# Changes to a helical minibinder against 7,8-dihydroneopterin aldolase

The target was 7,8-dihydroneopterin aldolase from Gammaproteobacteria, an enzyme of folate biosynthesis.

Target sequence: MTQDIVFIEALKVDTVIGVYEWEKTIQQTLQFDVEMRTDTRQAAQIDDLSKTVDYAEVADDIVSLAKENQVELIETVAEMVAKKVLADYPVESIKIKLRKLGAVASTKSVGVIIERNKHSYE

The binder had 69 residues and began as: GGGEEEEEEKERLKRLIREVSQFIMERTVRIHRLLEEEGSGSEEARDLMRIVTRNFNKLVELMIELALQ

Predicted structure:
Amino acid sequence: MTQDIVFIEALKVDTVIGVYEWEKTIQQTLQFDVEMRTDTRQAAQIDDLSKTVDYAEVADDIVSLAKENQVELIETVAEMVAKKVLADYPVESIKIKLRKLGAVASTKSVGVIIERNKHSYE
Amino acid sequence: GGGEEEEEEKERLKRLIREVSQFIMERTVRIHRLLEEEGSGSEEARDLMRIVTRNFNKLVELMIELALQ
Repeated sequence: MTQDIVFIEALKVDTVIGVYEWEKTIQQTLQFDVEMRTDTRQAAQIDDLSKTVDYAEVADDIVSLAKENQVELIETVAEMVAKKVLADYPVESIKIKLRKLGAVASTKSVGVIIERNKHSYE
Repeated sequence: GGGEEEEEEKERLKRLIREVSQFIMERTVRIHRLLEEEGSGSEEARDLMRIVTRNFNKLVELMIELALQ
């Protein structure tokens, strides 16, 4: 069981998200904070990207998922991200904090935090 | 003909314009409060200003669409 984490902090994606028709006519900003539990020792020992999580590639996947899948719920976006990362990268578990910036006028943000592992999608 | 359908689309556009306008206005008020409380360095105010600006452009697009009805 690894204790190492590769992370992405404050990744902002502008996209259409929401249940209401007016939300579907505007763009809102989603902010992702992601922690990916993975063993980084082998990659560090031989200096090999293929032995760790390519965080730049993960970030691109997150942007693509958030923009291409015009879904209504941020829970759905978070679930899709978790599923893809666990499937495509050497990640044992992932924690995602997904915020919808400015979605409720009286708050800084609203959002969800999920944690998933390889067994979550079997 | 199509007068009833055209009138329904105009009312839909007016409703969307009203709702998007309200969204923008409420965030504009919050931006002002943040600048008063946290100053020009407020990251939240900056994020909201970007959101408002982008959606103001969308509001203009809706108004143009209504005008073309």

The target's site comprised a short helix bearing Glu21, Trp22 and Thr25, the adjoining Ile26 and Gln27, strands carrying Lys12, Asp14, Gln28, Thr29 and Gln31, and a loop from Leu101 to Lys108. The binder faced it with two helices. All structures and effects described here were computed, and none was measured.

## Round 1: N55K

The binder bearing N55K was predicted to stick less well than the starting design. In the binder's second helix, Asn55 had rested against target Ile26 and hydrogen bonded to the backbone of Gln27. With lysine, no reliable complex emerged, suggesting that a long, charged chain could not replace a short amide so near the target's backbone.

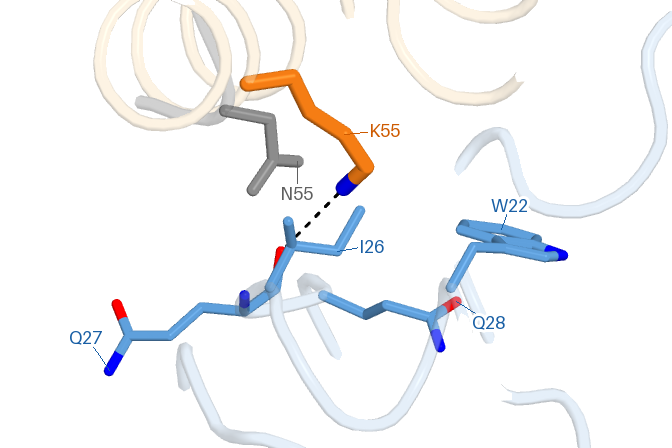
N55K beside target Trp22, Ile26, Gln27 and Gln28, with the old side chain gray, the new one orange and target residues blue. In every panel, a dashed line is a polar contact in that particular model; the description keeps to bonds found in a majority of the models.

## Round 2: R15N, F23R and R54A

With R15N, F23R and R54A, predicted binding was compromised. In the first helix, Arg15 had grazed target Glu21, and Phe23 had lain against Trp22 and Ile26. In the second, Arg54 had paired with target Asp14 and touched Gln27. The variant's placement was uncertain. Putting a charge on a hydrophobic patch was a plausible cause, but no change was isolated.

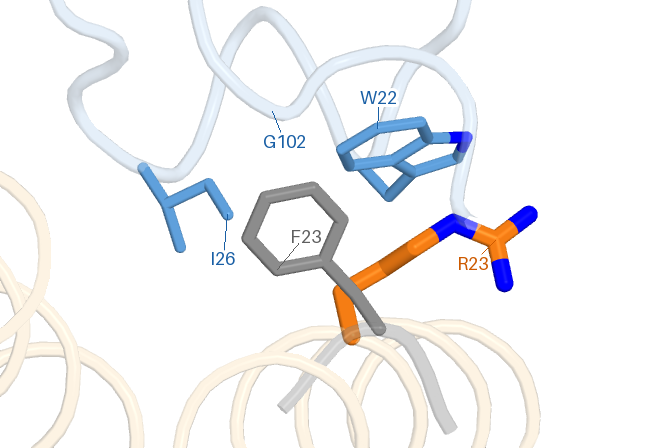
F23R with target Trp22, Ile26 and Gly102.

## Round 3: L16N, E26D and N55Q

The computed verdict on L16N, E26D and N55Q was reduced binding. The binder's Leu16 had covered target Glu21, Trp22 and Thr25, while its Glu26 only skimmed Ala105. No dependable binding mode was found. Either a polar replacement for leucine or a longer amide at binder position 55 could have disturbed the fit.

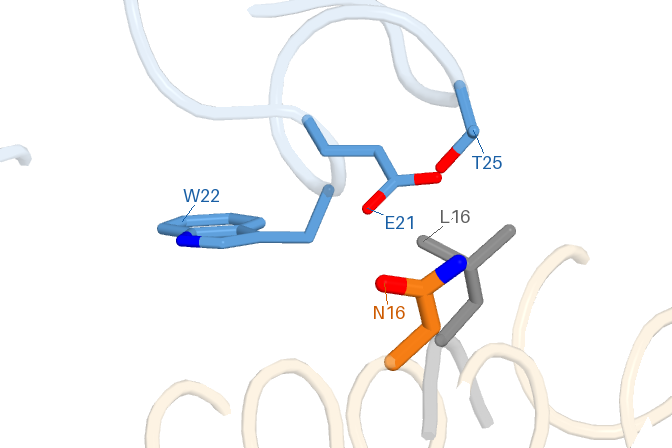
L16N with target Glu21, Trp22 and Thr25.

## Round 4: R27I, R50H and N55Q

The modelled effect of R27I, R50H and N55Q was negative. From the first helix, Arg27 had hydrogen bonded to the target backbone at Gly102 and Ala103. From the second, Arg50 had bonded to target Asp14 and Thr29. As with the earlier replacements of Asn55, the complex could not be placed reliably, which cast suspicion on N55Q without proving it responsible.

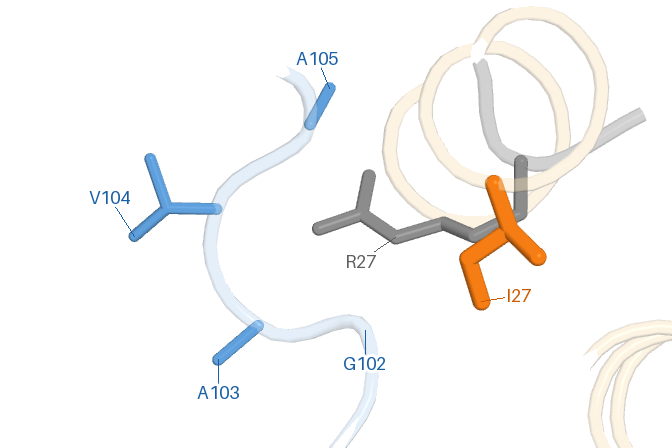
R27I with target Gly102, Ala103, Val104 and Ala105.

## Round 5: R50M

The R50M substitution was roughly neutral for predicted affinity. Methionine made no lasting target contact, giving up the salt bridge to Asp14 and hydrogen bond to Thr29. However, the arginine had also sat near the target's positively charged Lys12, so relief of repulsion may have offset the loss.

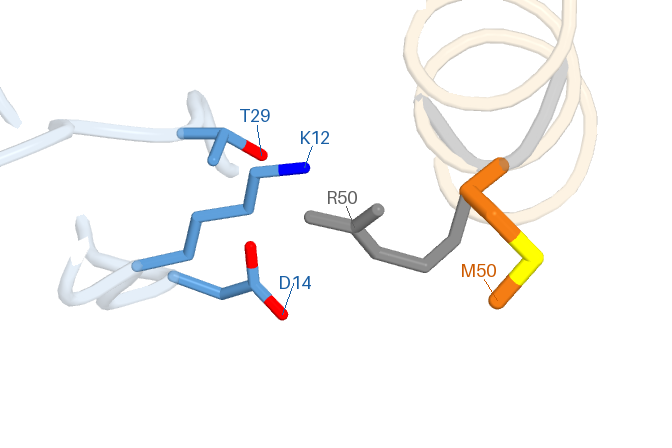
R50M with target Lys12, Asp14 and Thr29.

## Round 6: E44Q

Versus the starting design, still the best so far, E44Q was predicted to be about as good a binder. Like glutamate, the glutamine in the second helix leaned on target Lys108, and it added a hydrogen bond to the backbone of Thr107. The extra bond brought no evident benefit, and the change was not kept.

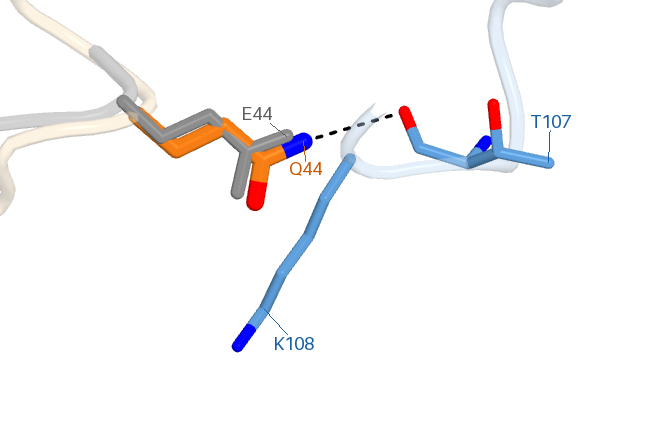
E44Q with target Thr107 and Lys108.

## Round 7: R27K

The binder bearing R27K was expected to hold about as well as the best design so far. Lysine kept the backbone hydrogen bond to target Gly102 and lay against that residue, but lost arginine's contacts with Ala103 and Ala105. That wider reach appeared dispensable.

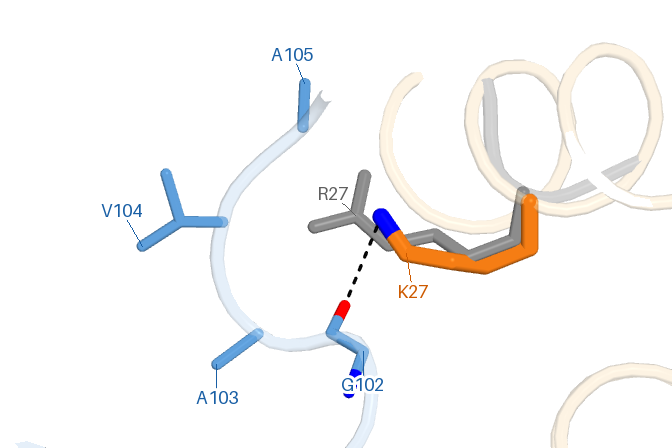
R27K with target Gly102, Ala103, Val104 and Ala105.

## Round 8: R27L

With R27L, modelled binding was essentially untouched. Leucine rested on target Gly102, although its side chain could form none of arginine's hydrogen bonds. Nonpolar contact seemed an adequate substitute at this loop, and the starting design remained the best so far.

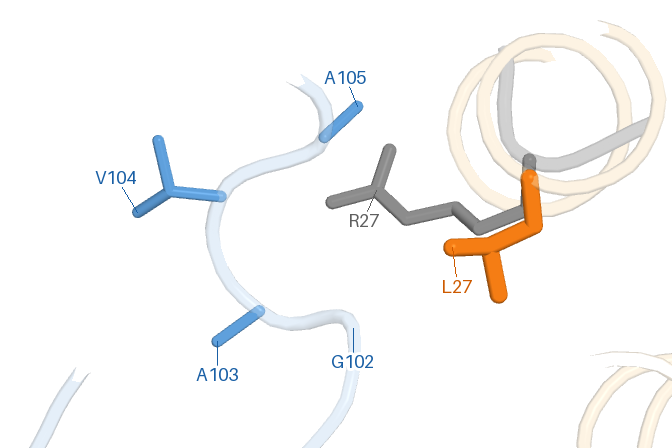
R27L with target Gly102, Ala103, Val104 and Ala105.

## Round 9: R27N, S42N and K58P

The computed verdict on R27N, S42N and K58P was greatly improved binding, and all three were carried forward. Asn27 sat against target Gly102 and hydrogen bonded to its backbone. Binder position 42, in a loop, made no steady target contact before or after. In the second helix, Pro58 only brushed target Thr25 and Ile26, where lysine had pressed against them, and the binder's Val20 gained contact with Trp22.

Shorter side chains may have let the helices settle closer. Proline usually strains a helix, however, and the contacts did not reveal which change mattered.

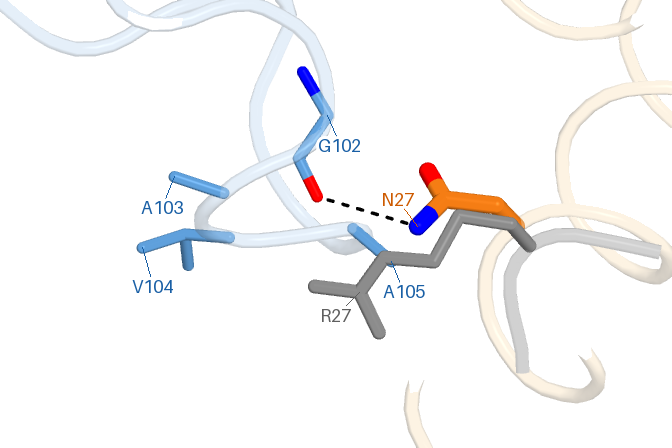
R27N with target Gly102, Ala103, Val104 and Ala105.

## Round 10: R30K

The predicted effect of R30K was about neutral against the new best design. Arg30, in the first helix, had skimmed the target loop from Ala105 to Lys108. Lysine rested on Ala105 and hydrogen bonded to the backbone of Ala105 and Thr107. Such bonds at an exposed edge may do little more than replace bonds to water.

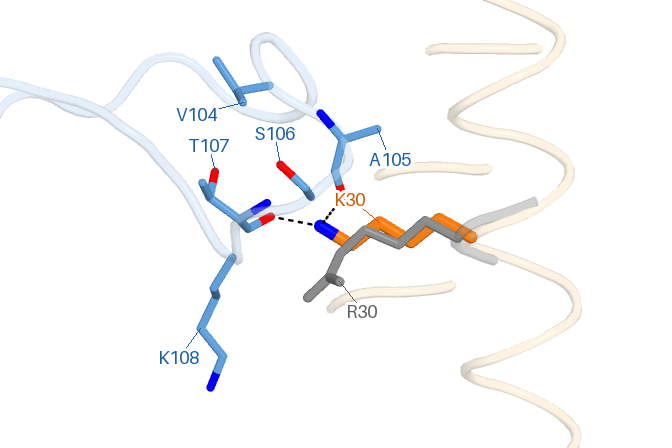
R30K with target Val104, Ala105, Ser106, Thr107 and Lys108.

## Round 11: E19Y and E26I

The E19Y and E26I substitutions reduced predicted affinity. In the first helix, Tyr19 lay on target Trp22 as glutamate had, and the binder's Ile26 made firmer contact with Ala105. These contacts did not explain the decline, but extra hydrophobic surface was evidently no guarantee of improvement.

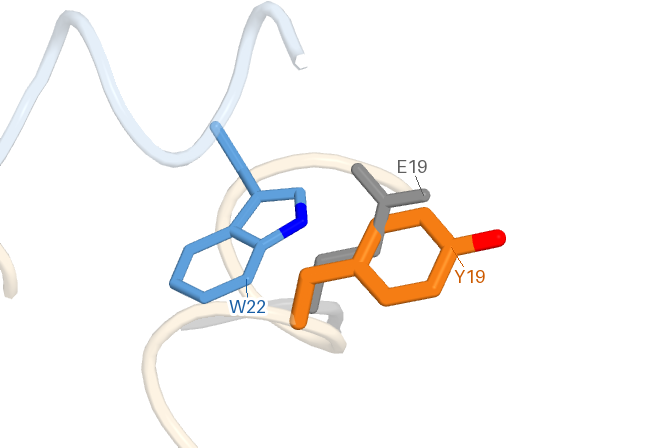
E19Y with target Trp22.

## Round 12: E26A and E43Q

Versus the best design so far, the E26A and E43Q variant was probably an equally good binder. Ala26 grazed target Ala105 much as glutamate had. In the second helix, Gln43 gave up the salt bridge to target Lys12, perhaps at little cost because the binder's Asp47 could also pair with that lysine.

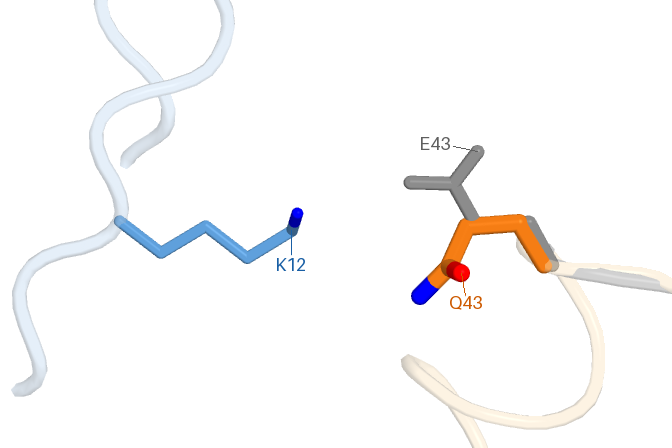
E43Q with target Lys12.

## Round 13: R54M

The binder bearing R54M was predicted to stick better, and the change was kept. Arg54 had formed a salt bridge with target Asp14 and a hydrogen bond with Gln27. Methionine instead lay across Asp14, Gln27 and Gln28, while the binder's Leu62 gained contact with Thr25. A flexible, uncharged chain apparently fitted this polar surface well enough to outweigh the lost bonds.

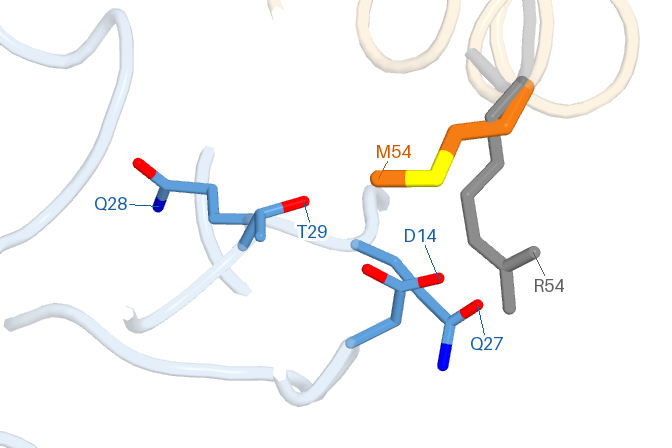
R54M with target Asp14, Gln27, Gln28 and Thr29.

## Round 14: E26S, N27Y and R50K

With E26S, N27Y and R50K, predicted binding was severely compromised. Ser26 still skimmed target Ala105, and Tyr27 kept the Gly102 hydrogen bond while also reaching Ala105. Lys50 retained the Asp14 salt bridge but lost the bond to Thr29.

Elsewhere, the binder's Arg30, Pro58 and Leu62 lost their hold on target Ala105, Ile26 and Thr25, respectively. The bulky ring may have shifted the binder, though it was not tested alone.

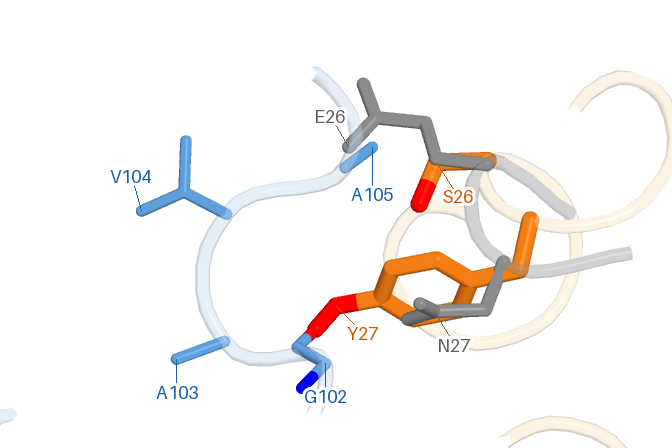
N27Y and E26S with target Gly102, Ala103, Val104 and Ala105.

## Round 15: F23S and D47R

The computed verdict on F23S and D47R was sharply reduced binding, with no credible arrangement of the complex. Serine removed the ring that had covered target Trp22 and Ile26. In the second helix, Asp47 had touched target Leu101 and paired with Lys12, which arginine would be expected to repel. Either change could have been damaging.

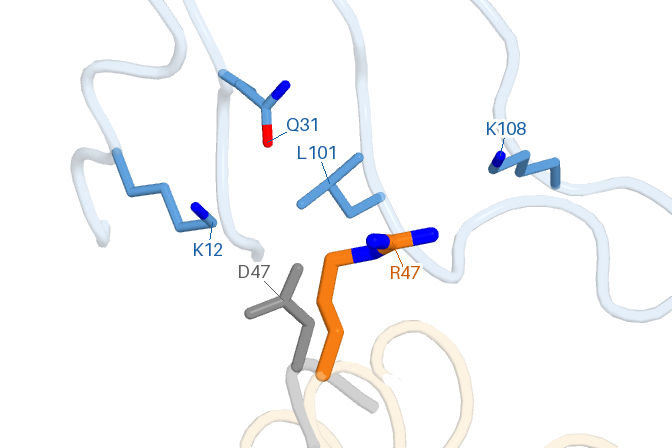
D47R with target Lys12, Gln31, Leu101 and Lys108.

## Round 16: N27Y and E44T

The modelled effect of N27Y and E44T was strongly negative. Tyr27 hydrogen bonded to the target backbone at Ala103 as well as Gly102. Thr44 lost glutamate's faint contact with Thr107 and Lys108, and the binder's Glu43 lost its salt bridge to Lys12. Tyrosine was common to this decline and that of round 14, making it the likelier cause.

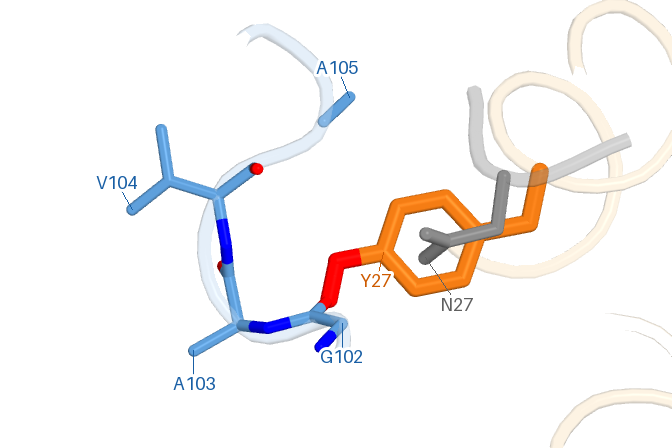
N27Y with target Gly102, Ala103, Val104 and Ala105.

## Round 17: R15E and I51V

The R15E and I51V substitutions lowered predicted affinity. Arg15 had by then formed a salt bridge with target Glu21, whereas glutamate made no steady contact. In the second helix, Ile51 had spanned target Thr29 and Leu101, but the smaller valine reached only Leu101.

The binder's Met54 picked up Thr29, while its Arg30, Glu43 and Arg50 lost contacts with Ala105, Lys12 and Thr29, respectively. Both charge reversal and looser packing may have contributed.

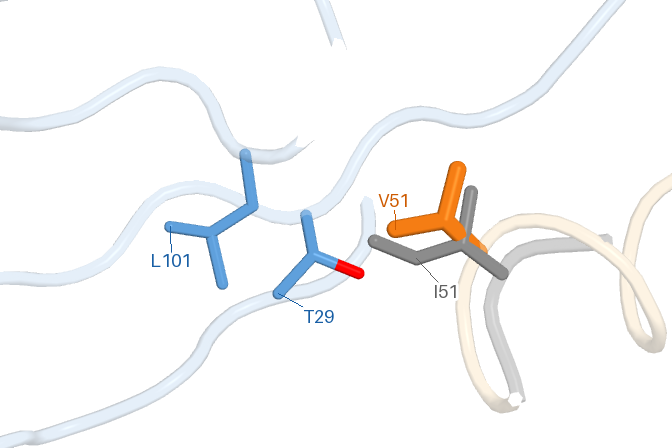
I51V with target Thr29 and Leu101.

## Round 18: E36A and R50H

Versus the best design so far, the E36A and R50H variant was predicted to be the stronger binder, and both changes were kept. Position 36, in the first helix, had no steady target contact either way. His50 lay against target Asp14 and hydrogen bonded to it, replacing arginine's salt bridge and dropping the Thr29 bond.

A compact, largely neutral donor may have suited an aspartate so close to Lys12, although alanine could also have stabilized the helix. R50H had accompanied a decline in round 4, so its value depended on context or was masked there.

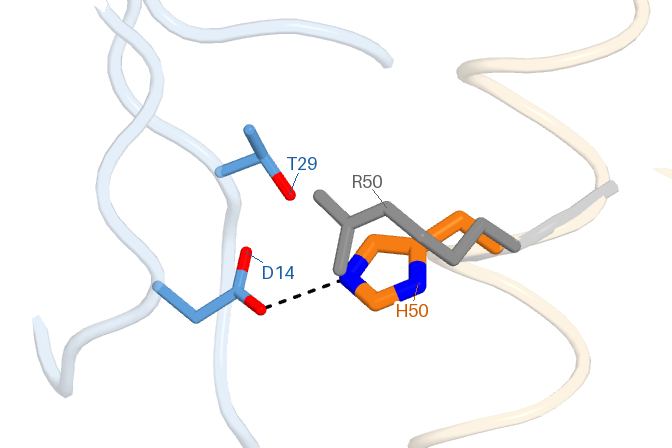
R50H with target Asp14 and Thr29.

## Round 19: L16H and E26M

The binder bearing L16H and E26M was expected to stick far less well than the best design so far. His16 kept leucine's contact with target Trp22 and hydrogen bonded to Thr25, but left Glu21. Met26 rested on target Ala105. The binder's Arg12 lost its salt bridge to Glu21, and Pro58 lifted off Ile26. The polar ring may have unsettled this patch, though its effect was not separated from methionine's.

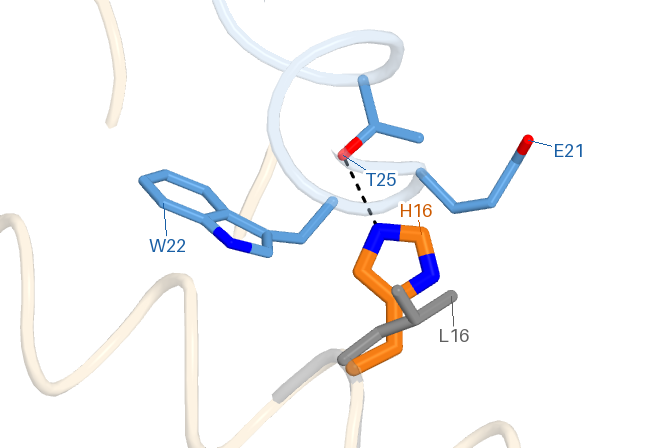
L16H with target Glu21, Trp22 and Thr25.

## The resulting design

The best design overall came from round 18 and carried R27N, E36A, S42N, R50H, R54M and K58P. Its interface was modelled with confidence, and its predicted binding was far better than at the start.

Final sequence: GGGEEEEEEKERLKRLIREVSQFIMENTVRIHRLLAEEGSGNEEARDLMHIVTMNFNPLVELMIELALQ

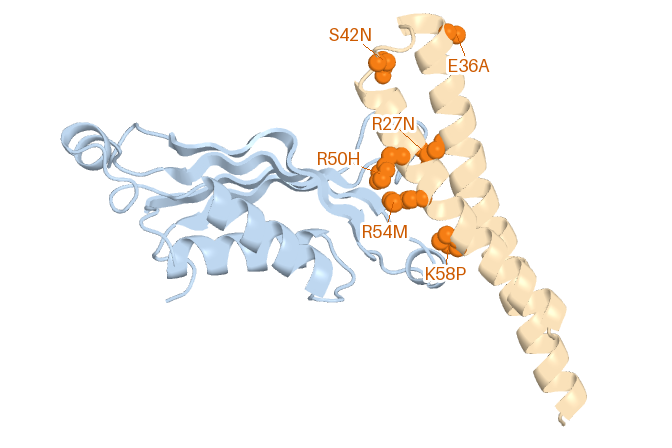
The whole final complex, with the target pale blue, the binder pale orange and side chains differing from the start as orange spheres.

## What the predictions favored

The predictions favored hydrophobic cover for target Trp22 and Ile26, supplied by the binder's Leu16, Val20 and Phe23, with Pro58 and Leu62 alongside. They also favored Ile51 across target Thr29 and Leu101, and a short amide at binder position 55 to meet the backbone of Gln27. Near target Asp14, the preferred design had flexible Met54 and hydrogen-bonding His50 in place of arginines. It retained Arg12 opposite target Glu21 and Asp47 opposite Lys12, and set compact Asn27 against Gly102.

The changes to avoid were longer side chains at binder position 55, tyrosine at 27, polar residues at 16 or 23, valine at 51, and charge reversals at 15 or 47. Apart from N55K, these warnings came from combined changes, and only R54M gave a predicted gain when tested alone. Extra hydrogen bonds to the target's loop around Ala105 and Thr107 brought no predicted advantage.